Target, a bacterial mannose-6-phosphate isomerase-like protein of the cupin superfamily: MPAWLVPGPFPAEFMTDERCSITELLNIDESPDASLALARVAPGVTTRLHAVTGTTECYVILAGHGVVEVDGTPEAVSPGDRIVIPAGVAQRITATGAAPLEFHCVCTPRFRPANYVDLGDPPPATAPARRSPR

Starting design, an 81-residue minibinder: PGTGKEVDSEEGINASLDALANQITRKLAKKKKGESKETVQAALDLIDRMIVKYYKRIKNSPYGTPKQMKRLLALAKRAKQ

Structure prediction before any mutation:
Amino acid sequence: MPAWLVPGPFPAEFMTDERCSITELLNIDESPDASLALARVAPGVTTRLHAVTGTTECYVILAGHGVVEVDGTPEAVSPGDRIVIPAGVAQRITATGAAPLEFHCVCTPRFRPANYVDLGDPPPATAPARRSPR
Amino acid sequence: PGTGKEVDSEEGINASLDALANQITRKLAKKKKGESKETVQAALDLIDRMIVKYYKRIKNSPYGTPKQMKRLLALAKRAKQ
């Protein structure tokens, strides 16, 4: 097996204390500069407020609808939206439609559990802003 | 998103203090920029909860150090400026 090939299947999906499920699509020592996860949030669920130090995280919305809070500012999100969250910035996301919210999480450099910081469960920011159509 | 659970280690505690420092910096920037009193107060409320949580964590963890406690107290003072 070539060193550059990570054979399937993907690792098993697991539920987090953050209230989302995660599949670690790629997070290995051989790829220190990037990791990729698939996250799923059940309808109506808000993840815990948290920050990840030392890495930039990008959500790539694949399916469903939600509201992301970045640094306390809520914004509605839909498939195709990308959310860039700088290292150490408070974040959480809520699934708002009837279907699960599904998104990739890209971390540069790779996600490491020691960099995860739980910020608790404060009340949501004020009602989500409605974005004007573009 | 991640594991959803903080790691009880010196590294994990330092990550928490880094996050607190960042939140304080961002709150001070919001105040200087003239954001609403409600926005600045919400940022301060989060910072206050973090300070209480991290004080307990450093004090009670076998991985907590005096240097980390000194850093936390300095951050708490900075947050009130």
């Amino acid at each position: 097996m070539p060193a550059w090939l990570v054979p399937g299947p993907f690792p098993a999906e697991f539920m987090t204390d953050e209230r989302c499920s995660i599949t670690e699509l790629l997070n290995i020592d051989e790829s220190p500069d990037a990791s990729l996860a698939l996250a799923r949030v059940a309808p109506g669920v808000t993840t815990r407020l948290h920050a990840v130090t030392g890495t930039t995280e990008c959500y790539v919305i694949l399916a469903g609808h939600g509201v992301v809070e970045v640094d306390g500012t809520p914004e509605a999100v839909s498939p195709g939206d990308r959310i860039v969250i700088p290292a150490g910035v408070a974040q959480r996301i809520t699934a708002t439609g009837a279907a699960p919210l599904e998104f990739h999480c890209v971390c540069t450099p790779r996600f490491r559990p020691a960099n995860y910081v739980d910020l608790g469960d404060p009340p949501p920011a004020t009602a989500p802003a409605r974005r004007s159509p573009r | 998103p991640g594991t959803g659970k903080e790691v009880d280690s010196e590294e994990g505690i330092n990550a928490s203090l880094d996050a607190l420092a960042n939140q304080i910096t961002r709150k001070l920037a919001k105040k200087k920029k003239g954001e609403s009193k409600e926005t600045v107060q919400a940022a301060l409320d989060l910072i206050d909860r973090m300070i209480v949580k991290y004080y307990k964590r450093i004090k009670n963890s076998p991985y907590g150090t005096p240097k980390q406690m000194k850093r936390l107290l300095a951050l708490a003072k900075r947050a009130k400026q």

The site spans several strands and loops of the target, along with a short helix at P113 to N115. In the starting design, the binder's N-terminal loop runs from target I22, Y59, F103 and C105 to target P113 through D118. Binder helix 1 passes target N115, V117, G88 and D71, while helix 2 meets target L49, D118 and L119.

All structures and binding effects here are computed rather than measured, so they may be mistaken. Every mutation is in the binder, and each mutant is compared with the parent, the best design up to that point.

What does V7A+A15S+R49I+K53L do to the starting design?

Result: Predicted affinity decreases sharply, and the mutant cannot be placed reliably on the target. In the parent, V7 rests against target P113 and A114, A15 meets target N115, and R49 grazes target P122. K53 forms a salt bridge with target D118 and a hydrogen bond to its backbone, neither of which a leucine side chain can supply. That loss may matter, but the mutations are not separated. The starting design remains the parent.

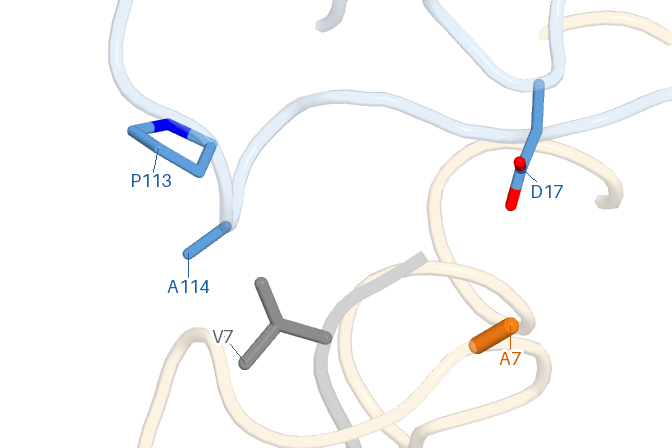
V7A near target D17, P113 and A114, with the mutant overlaid on the parent's pose, the old side chain gray, the new one orange and target residues blue. In every panel, a dashed line is a polar contact in that particular model; some don't hold up in repeat predictions, and the text doesn't count them.

How does E11H fare?

Result: There is a large decrease in predicted affinity, with no dependable pose. The parent's E11, in helix 1, lies against target A114. Histidine replaces a flexible, negative side chain with a mostly neutral ring, but that modest contact does not explain so large an effect.

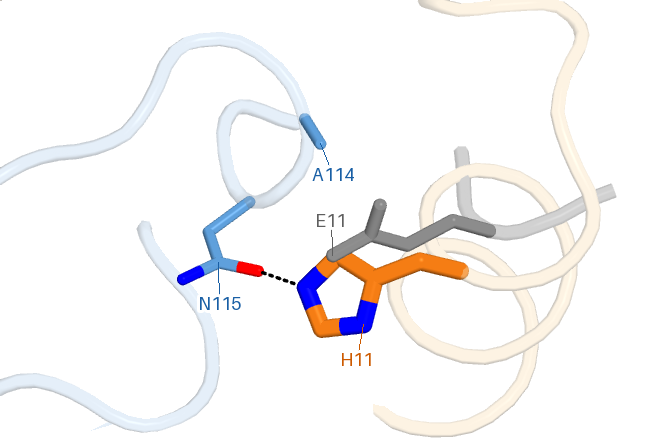
E11H beside target A114 and N115.

What happens with R49F?

Result: Predicted affinity decreases steeply. R49, in helix 2, only brushes target P122, and the mutant's position is too uncertain to show new contacts. A position this peripheral may prefer a charged side chain that mixes well with water, though the contacts cannot confirm it.

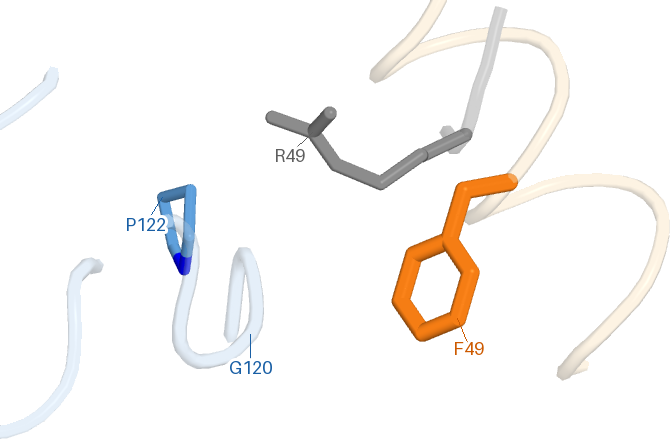
R49F near target G120 and P122, overlaid on the parent's pose.

What is the effect of G2D?

Result: The mutant's predicted affinity decreases. G2, in the N-terminal loop, makes a backbone hydrogen bond to target E18, whereas aspartate merely skims target F14 and P113. P1 also loses target Y59 and F103, and N22 trades its hydrogen bond to target G88 for simple contact. The loop may need glycine's small size or backbone freedom here.

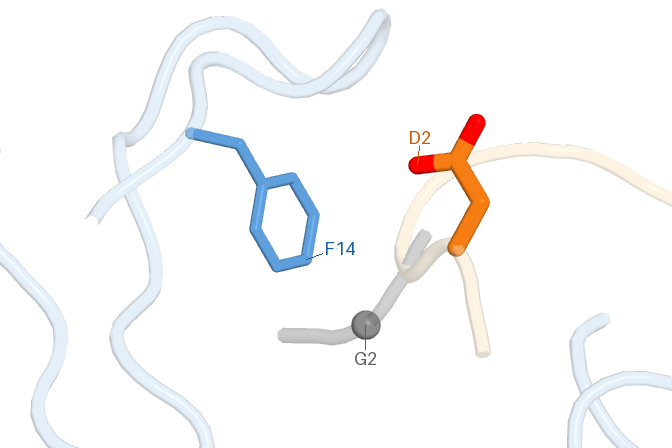
G2D near target F14, with the parent overlaid on the mutant's pose.

How does E6K+S16H+R26L+Y54R compare with the parent?

Result: A large decrease in affinity is predicted, and no trustworthy pose emerges. The parent's E6 lies along target Y116 to D118 and hydrogen-bonds to the D118 backbone, while R26 touches target V89 and forms a salt bridge with target D71. S16 and Y54 make only glancing contacts. Reversing the charge at position 6 could disrupt that hydrogen bond, but no mutation can be singled out.

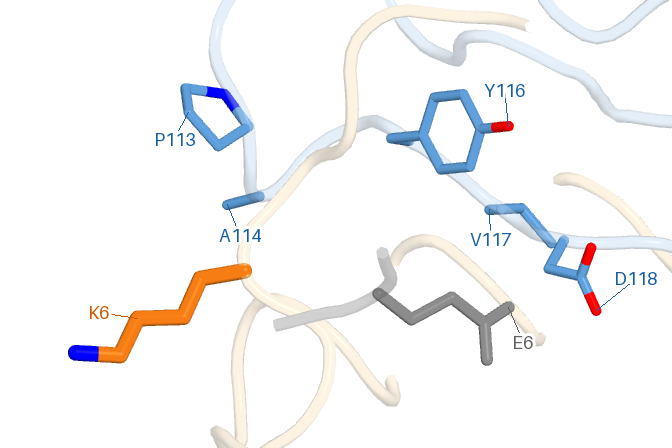
E6K beside target Y116, V117 and D118, overlaid on the parent's pose.

What follows from K5G+E6D+R26Q+K53Q?

Result: Predicted affinity decreases greatly, leaving the binding geometry unresolved. The glutamines remove the charges that pair R26 with target D71 and K53 with target D118. Aspartate keeps the charge of E6 but has less reach toward the target backbone, and glycine removes a side chain that grazes target D17, P113 and Y116. Their separate effects are unknown.

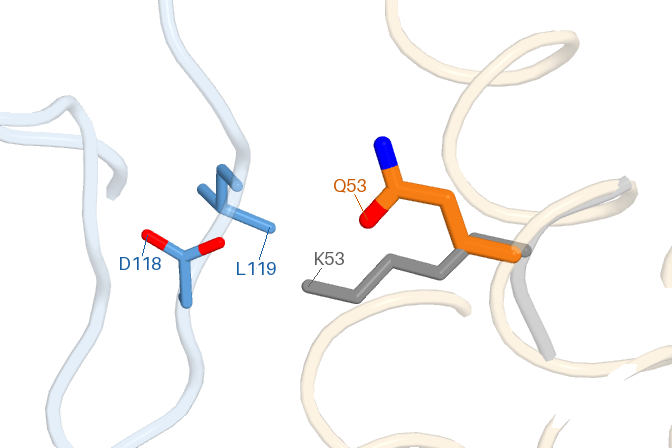
K53Q beside target D118 and L119, overlaid on the parent's pose.

What does A19Q do?

Result: Predicted affinity decreases by a wide margin. A19, in helix 1, sits against target V117. Glutamine keeps that contact, reaches target A51 and G88, and hydrogen-bonds to the G88 backbone. Farther along the helix, however, R26 loses target V89 and K30 loses its hydrogen bond to target D71. The longer side chain may shift the helix, so local gains need not improve the whole interface.

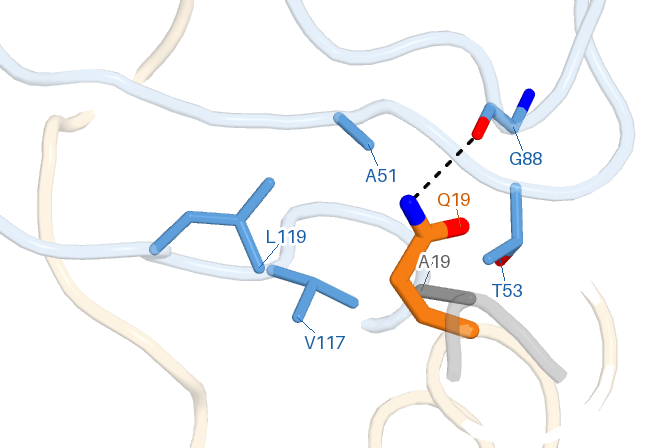
A19Q among target A51, T53, G88, V117 and L119.

How does E6N+E11A+A15V+N22Q fare?

Result: The decrease in predicted affinity is large, and the model settles on no clear pose. In the parent, E6 and N22 hydrogen-bond to the backbones of target D118 and G88 respectively, while E11 and A15 meet target A114 and N115. Changing side-chain size at all these places may spoil the fit, though the cause cannot be isolated.

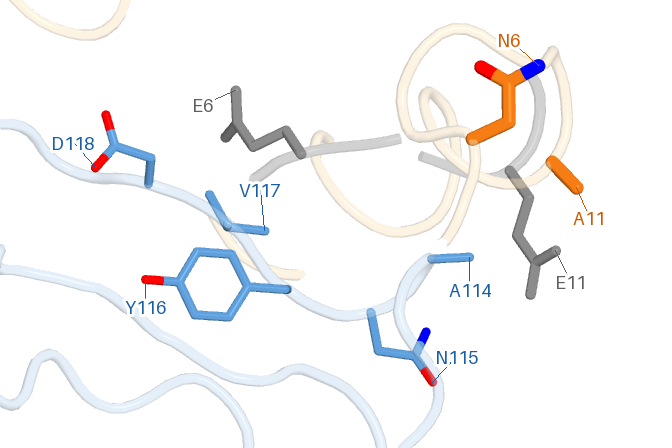
E6N and E11A near target A114 through D118, overlaid on the parent's pose.

What happens with P1N+K5G+E6D+K30P?

Result: Predicted affinity decreases drastically, with no credible placement of the binder. The parent's P1 nestles among target I22, Y59, F103 and C105, a largely nonpolar patch that may suit asparagine poorly. Proline at 30 cannot reproduce lysine's salt bridge and hydrogen bond with target D71, and it may distort helix 1. The shortened side chains at 5 and 6 could also contribute.

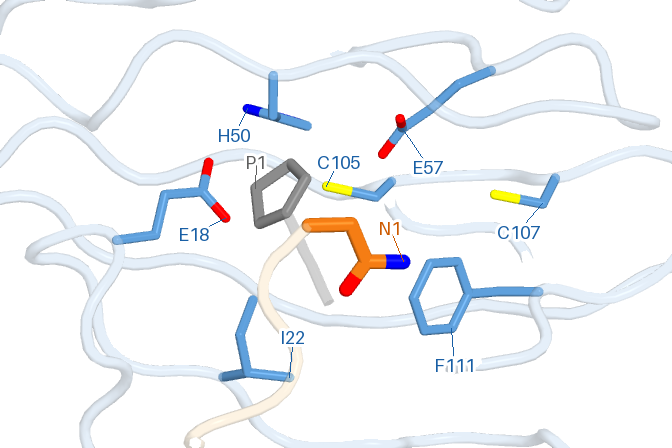
P1N near target E18, I22, E57, C105, C107 and F111.

What is the effect of S16P?

Result: This mutant shows a large decrease in predicted affinity and has no reliable pose. S16 makes only slight contact with target V117, but it lies within helix 1. Proline lacks the backbone NH that a helix uses for hydrogen bonding, so damage to the binder's own structure is a likely cause.

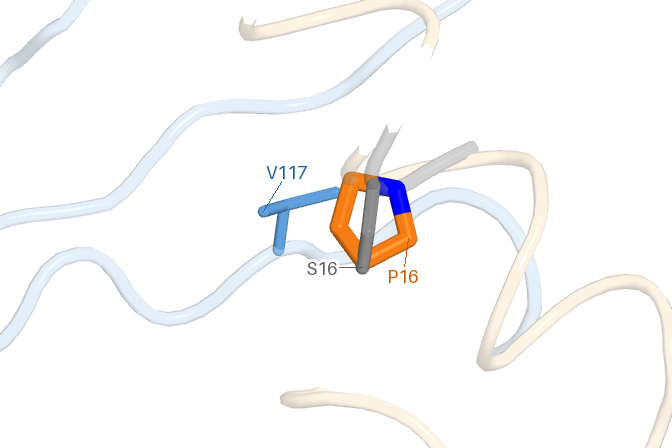
S16P near target V117, overlaid on the parent's pose.

How does R26F compare with the parent?

Result: Predicted affinity increases. Arginine lies against target D71 and V89 and forms a salt bridge with D71. Phenylalanine gives up the bridge but touches both residues and adds target G88. The hydrogen bonds from N22 to target G88 and from K30 to target D71 also disappear, so nonpolar contact by the ring may compensate in this setting. This mutant becomes the parent.

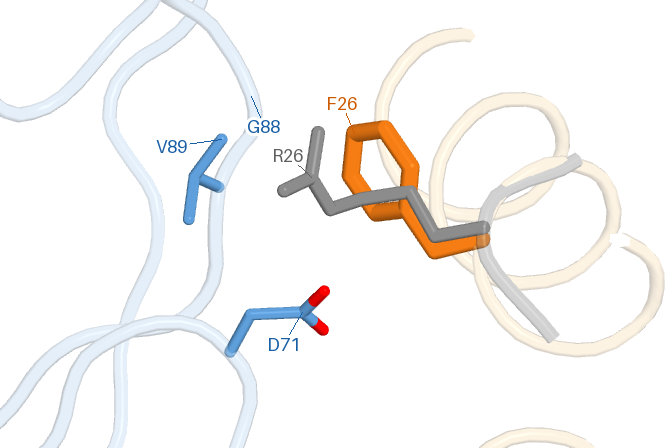
R26F beside target D71, G88 and V89.

What does G2Q do?

Result: Predicted affinity decreases. Glutamine gains contact with target F111 but loses glycine's backbone hydrogen bond to target E18. Since both an acidic and a neutral replacement give up this bond, loop geometry seems a better explanation than charge alone. The parent keeps G2.

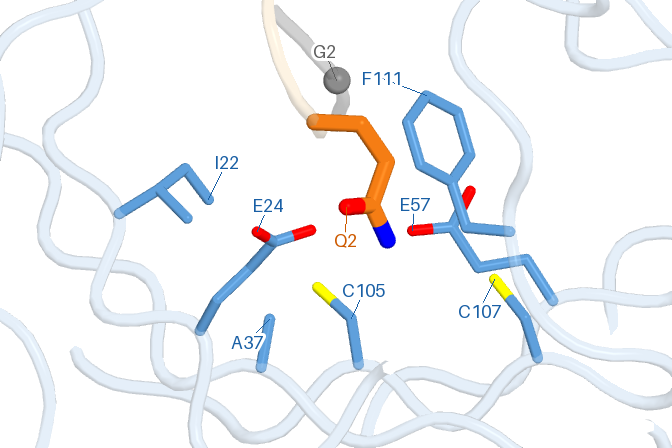
G2Q near target I22, E24, C105, C107 and F111.

What follows from K5R?

Result: Predicted affinity is essentially unchanged. In this parent, K5 rests against target D17, and arginine forms a salt bridge with the same residue. Both side chains are long and positive, which may make them interchangeable beside this aspartate. K5 is retained.

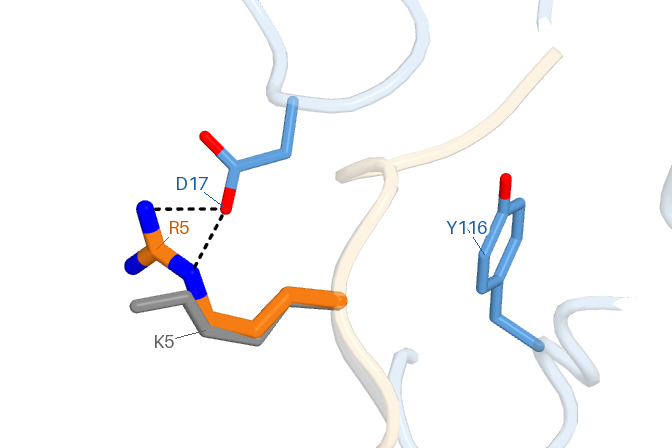
K5R near target D17 and Y116.

How does N22V fare?

Result: An increase in affinity is predicted. The parent's N22 touches target G88 but no longer hydrogen-bonds to it. Valine keeps that contact and adds target V89. With the amide's bond already gone, a compact nonpolar side chain plausibly suits this surface better. N22V joins R26F in the new parent.

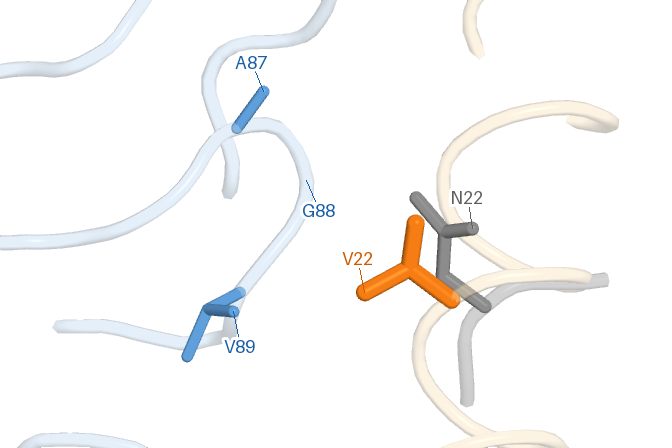
N22V beside target A87, G88 and V89.

What happens with T3N+S16N+F26R+A29E?

Result: Predicted affinity increases. Arginine returns to position 26 and restores the salt bridge with target D71, and K30 regains its hydrogen bond to that residue's backbone. N3 keeps threonine's backbone-to-backbone hydrogen bond with target D17 but loses contact with target F111. P1 now meets that phenylalanine and leaves target I22, Y59 and F103. N16 grazes target V117 as serine does, and neither A29 nor E29 has a lasting target contact.

The restored polar bonds may help, but the gain belongs to the combination and does not show that arginine alone beats phenylalanine. This mutant becomes the parent, with V22 retained.

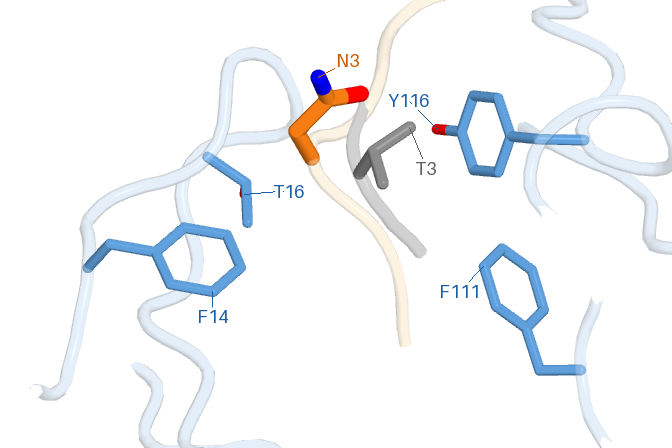
T3N near target F14, T16, F111 and Y116.

What is the effect of P1L?

Result: Predicted affinity stays about level. Proline lies against target C105, C107 and F111. Leucine keeps C105 and F111, exchanges C107 for target E57, and adds a backbone hydrogen bond to target E18. The patch seems to accept either nonpolar residue, and the parent keeps P1.

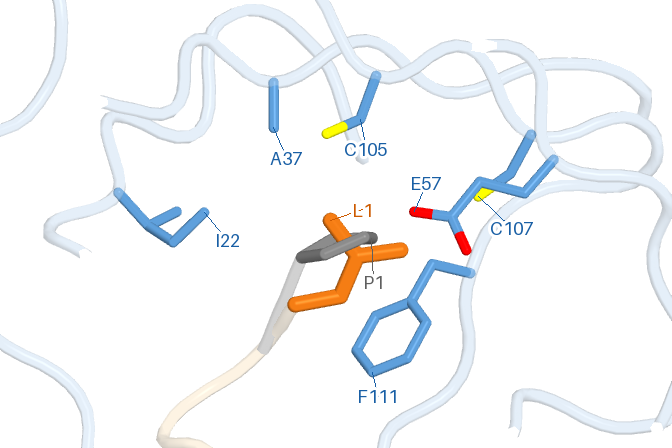
P1L among target I22, A37, E57, C105, C107 and F111.

What does E6R do?

Result: Predicted affinity decreases. E6 lies against target V117 and D118 and hydrogen-bonds to the D118 backbone, while arginine makes no persistent contact. N3 loses its bond to target D17, A15 loses target N115, and P1 moves from target F111 back toward I22, Y59 and F103. Glutamate can accept a hydrogen bond from a backbone NH, which arginine's side chain cannot, so E6 may hold the loop in place. The parent is kept.

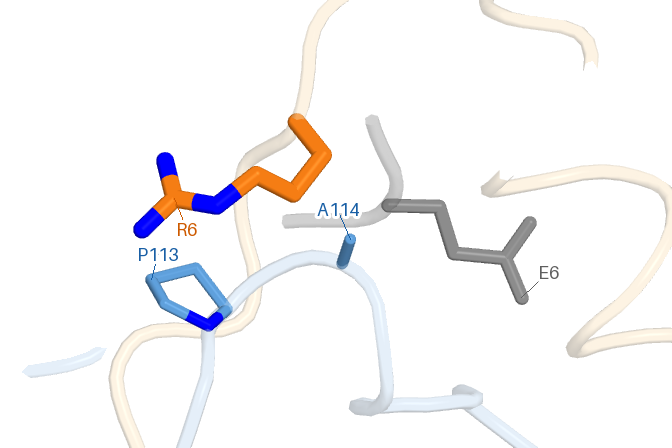
E6R near target P113 and A114, with the parent overlaid on the mutant's pose.

The best design overall is the starting design with T3N+S16N+N22V+A29E: PGNGKEVDSEEGINANLDALAVQITRKLEKKKKGESKETVQAALDLIDRMIVKYYKRIKNSPYGTPKQMKRLLALAKRAKQ

Its predicted affinity is much higher than at the start, and its interface is modelled with confidence.

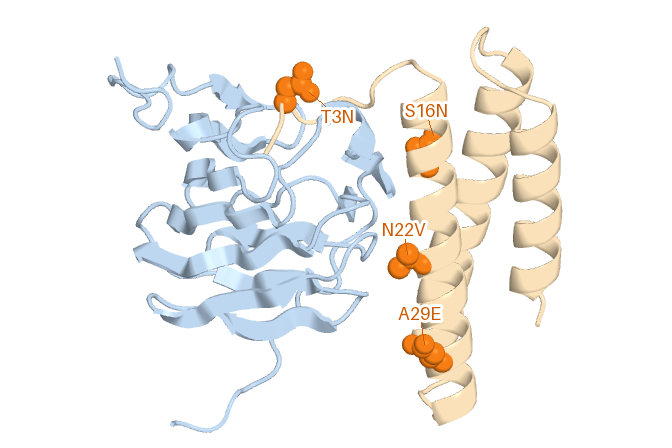
The whole final complex, with the target pale blue, the binder pale orange and side chains that differ from the start shown as orange spheres.

For this target, the predictions favor an N-terminal loop with a nonpolar residue at position 1, proline or leucine, against target C105 and F111, followed by glycine at 2. The backbone at 3 bonds to target D17, which also pairs with lysine or arginine at 5. Glutamate at 6 reaches the backbone of target D118, and valine at 7 covers target P113 and A114.

In helix 1, the favored design has small alanines at 15 and 19 against target N115 and V117, and valine at 22 against target G88 and V89. D18 meets target T53, Q23 hydrogen-bonds to target G88, and positive R26 and K30 pair with target D71, although phenylalanine also serves at 26. In helix 2, nonpolar L46 and M50 cover target L49 and L119, and K53 pairs with target D118. Some of these contacts, including those of positions 7, 15, 30 and 53, are tested only in combination, while those of 18, 23, 46 and 50 are untested.

The predictions argue against aspartate or glutamine at 2, arginine at 6, histidine at 11, proline at 16, glutamine at 19 and phenylalanine at 49. They also caution against adding a local contact at the expense of those that hold the loop and helices in position.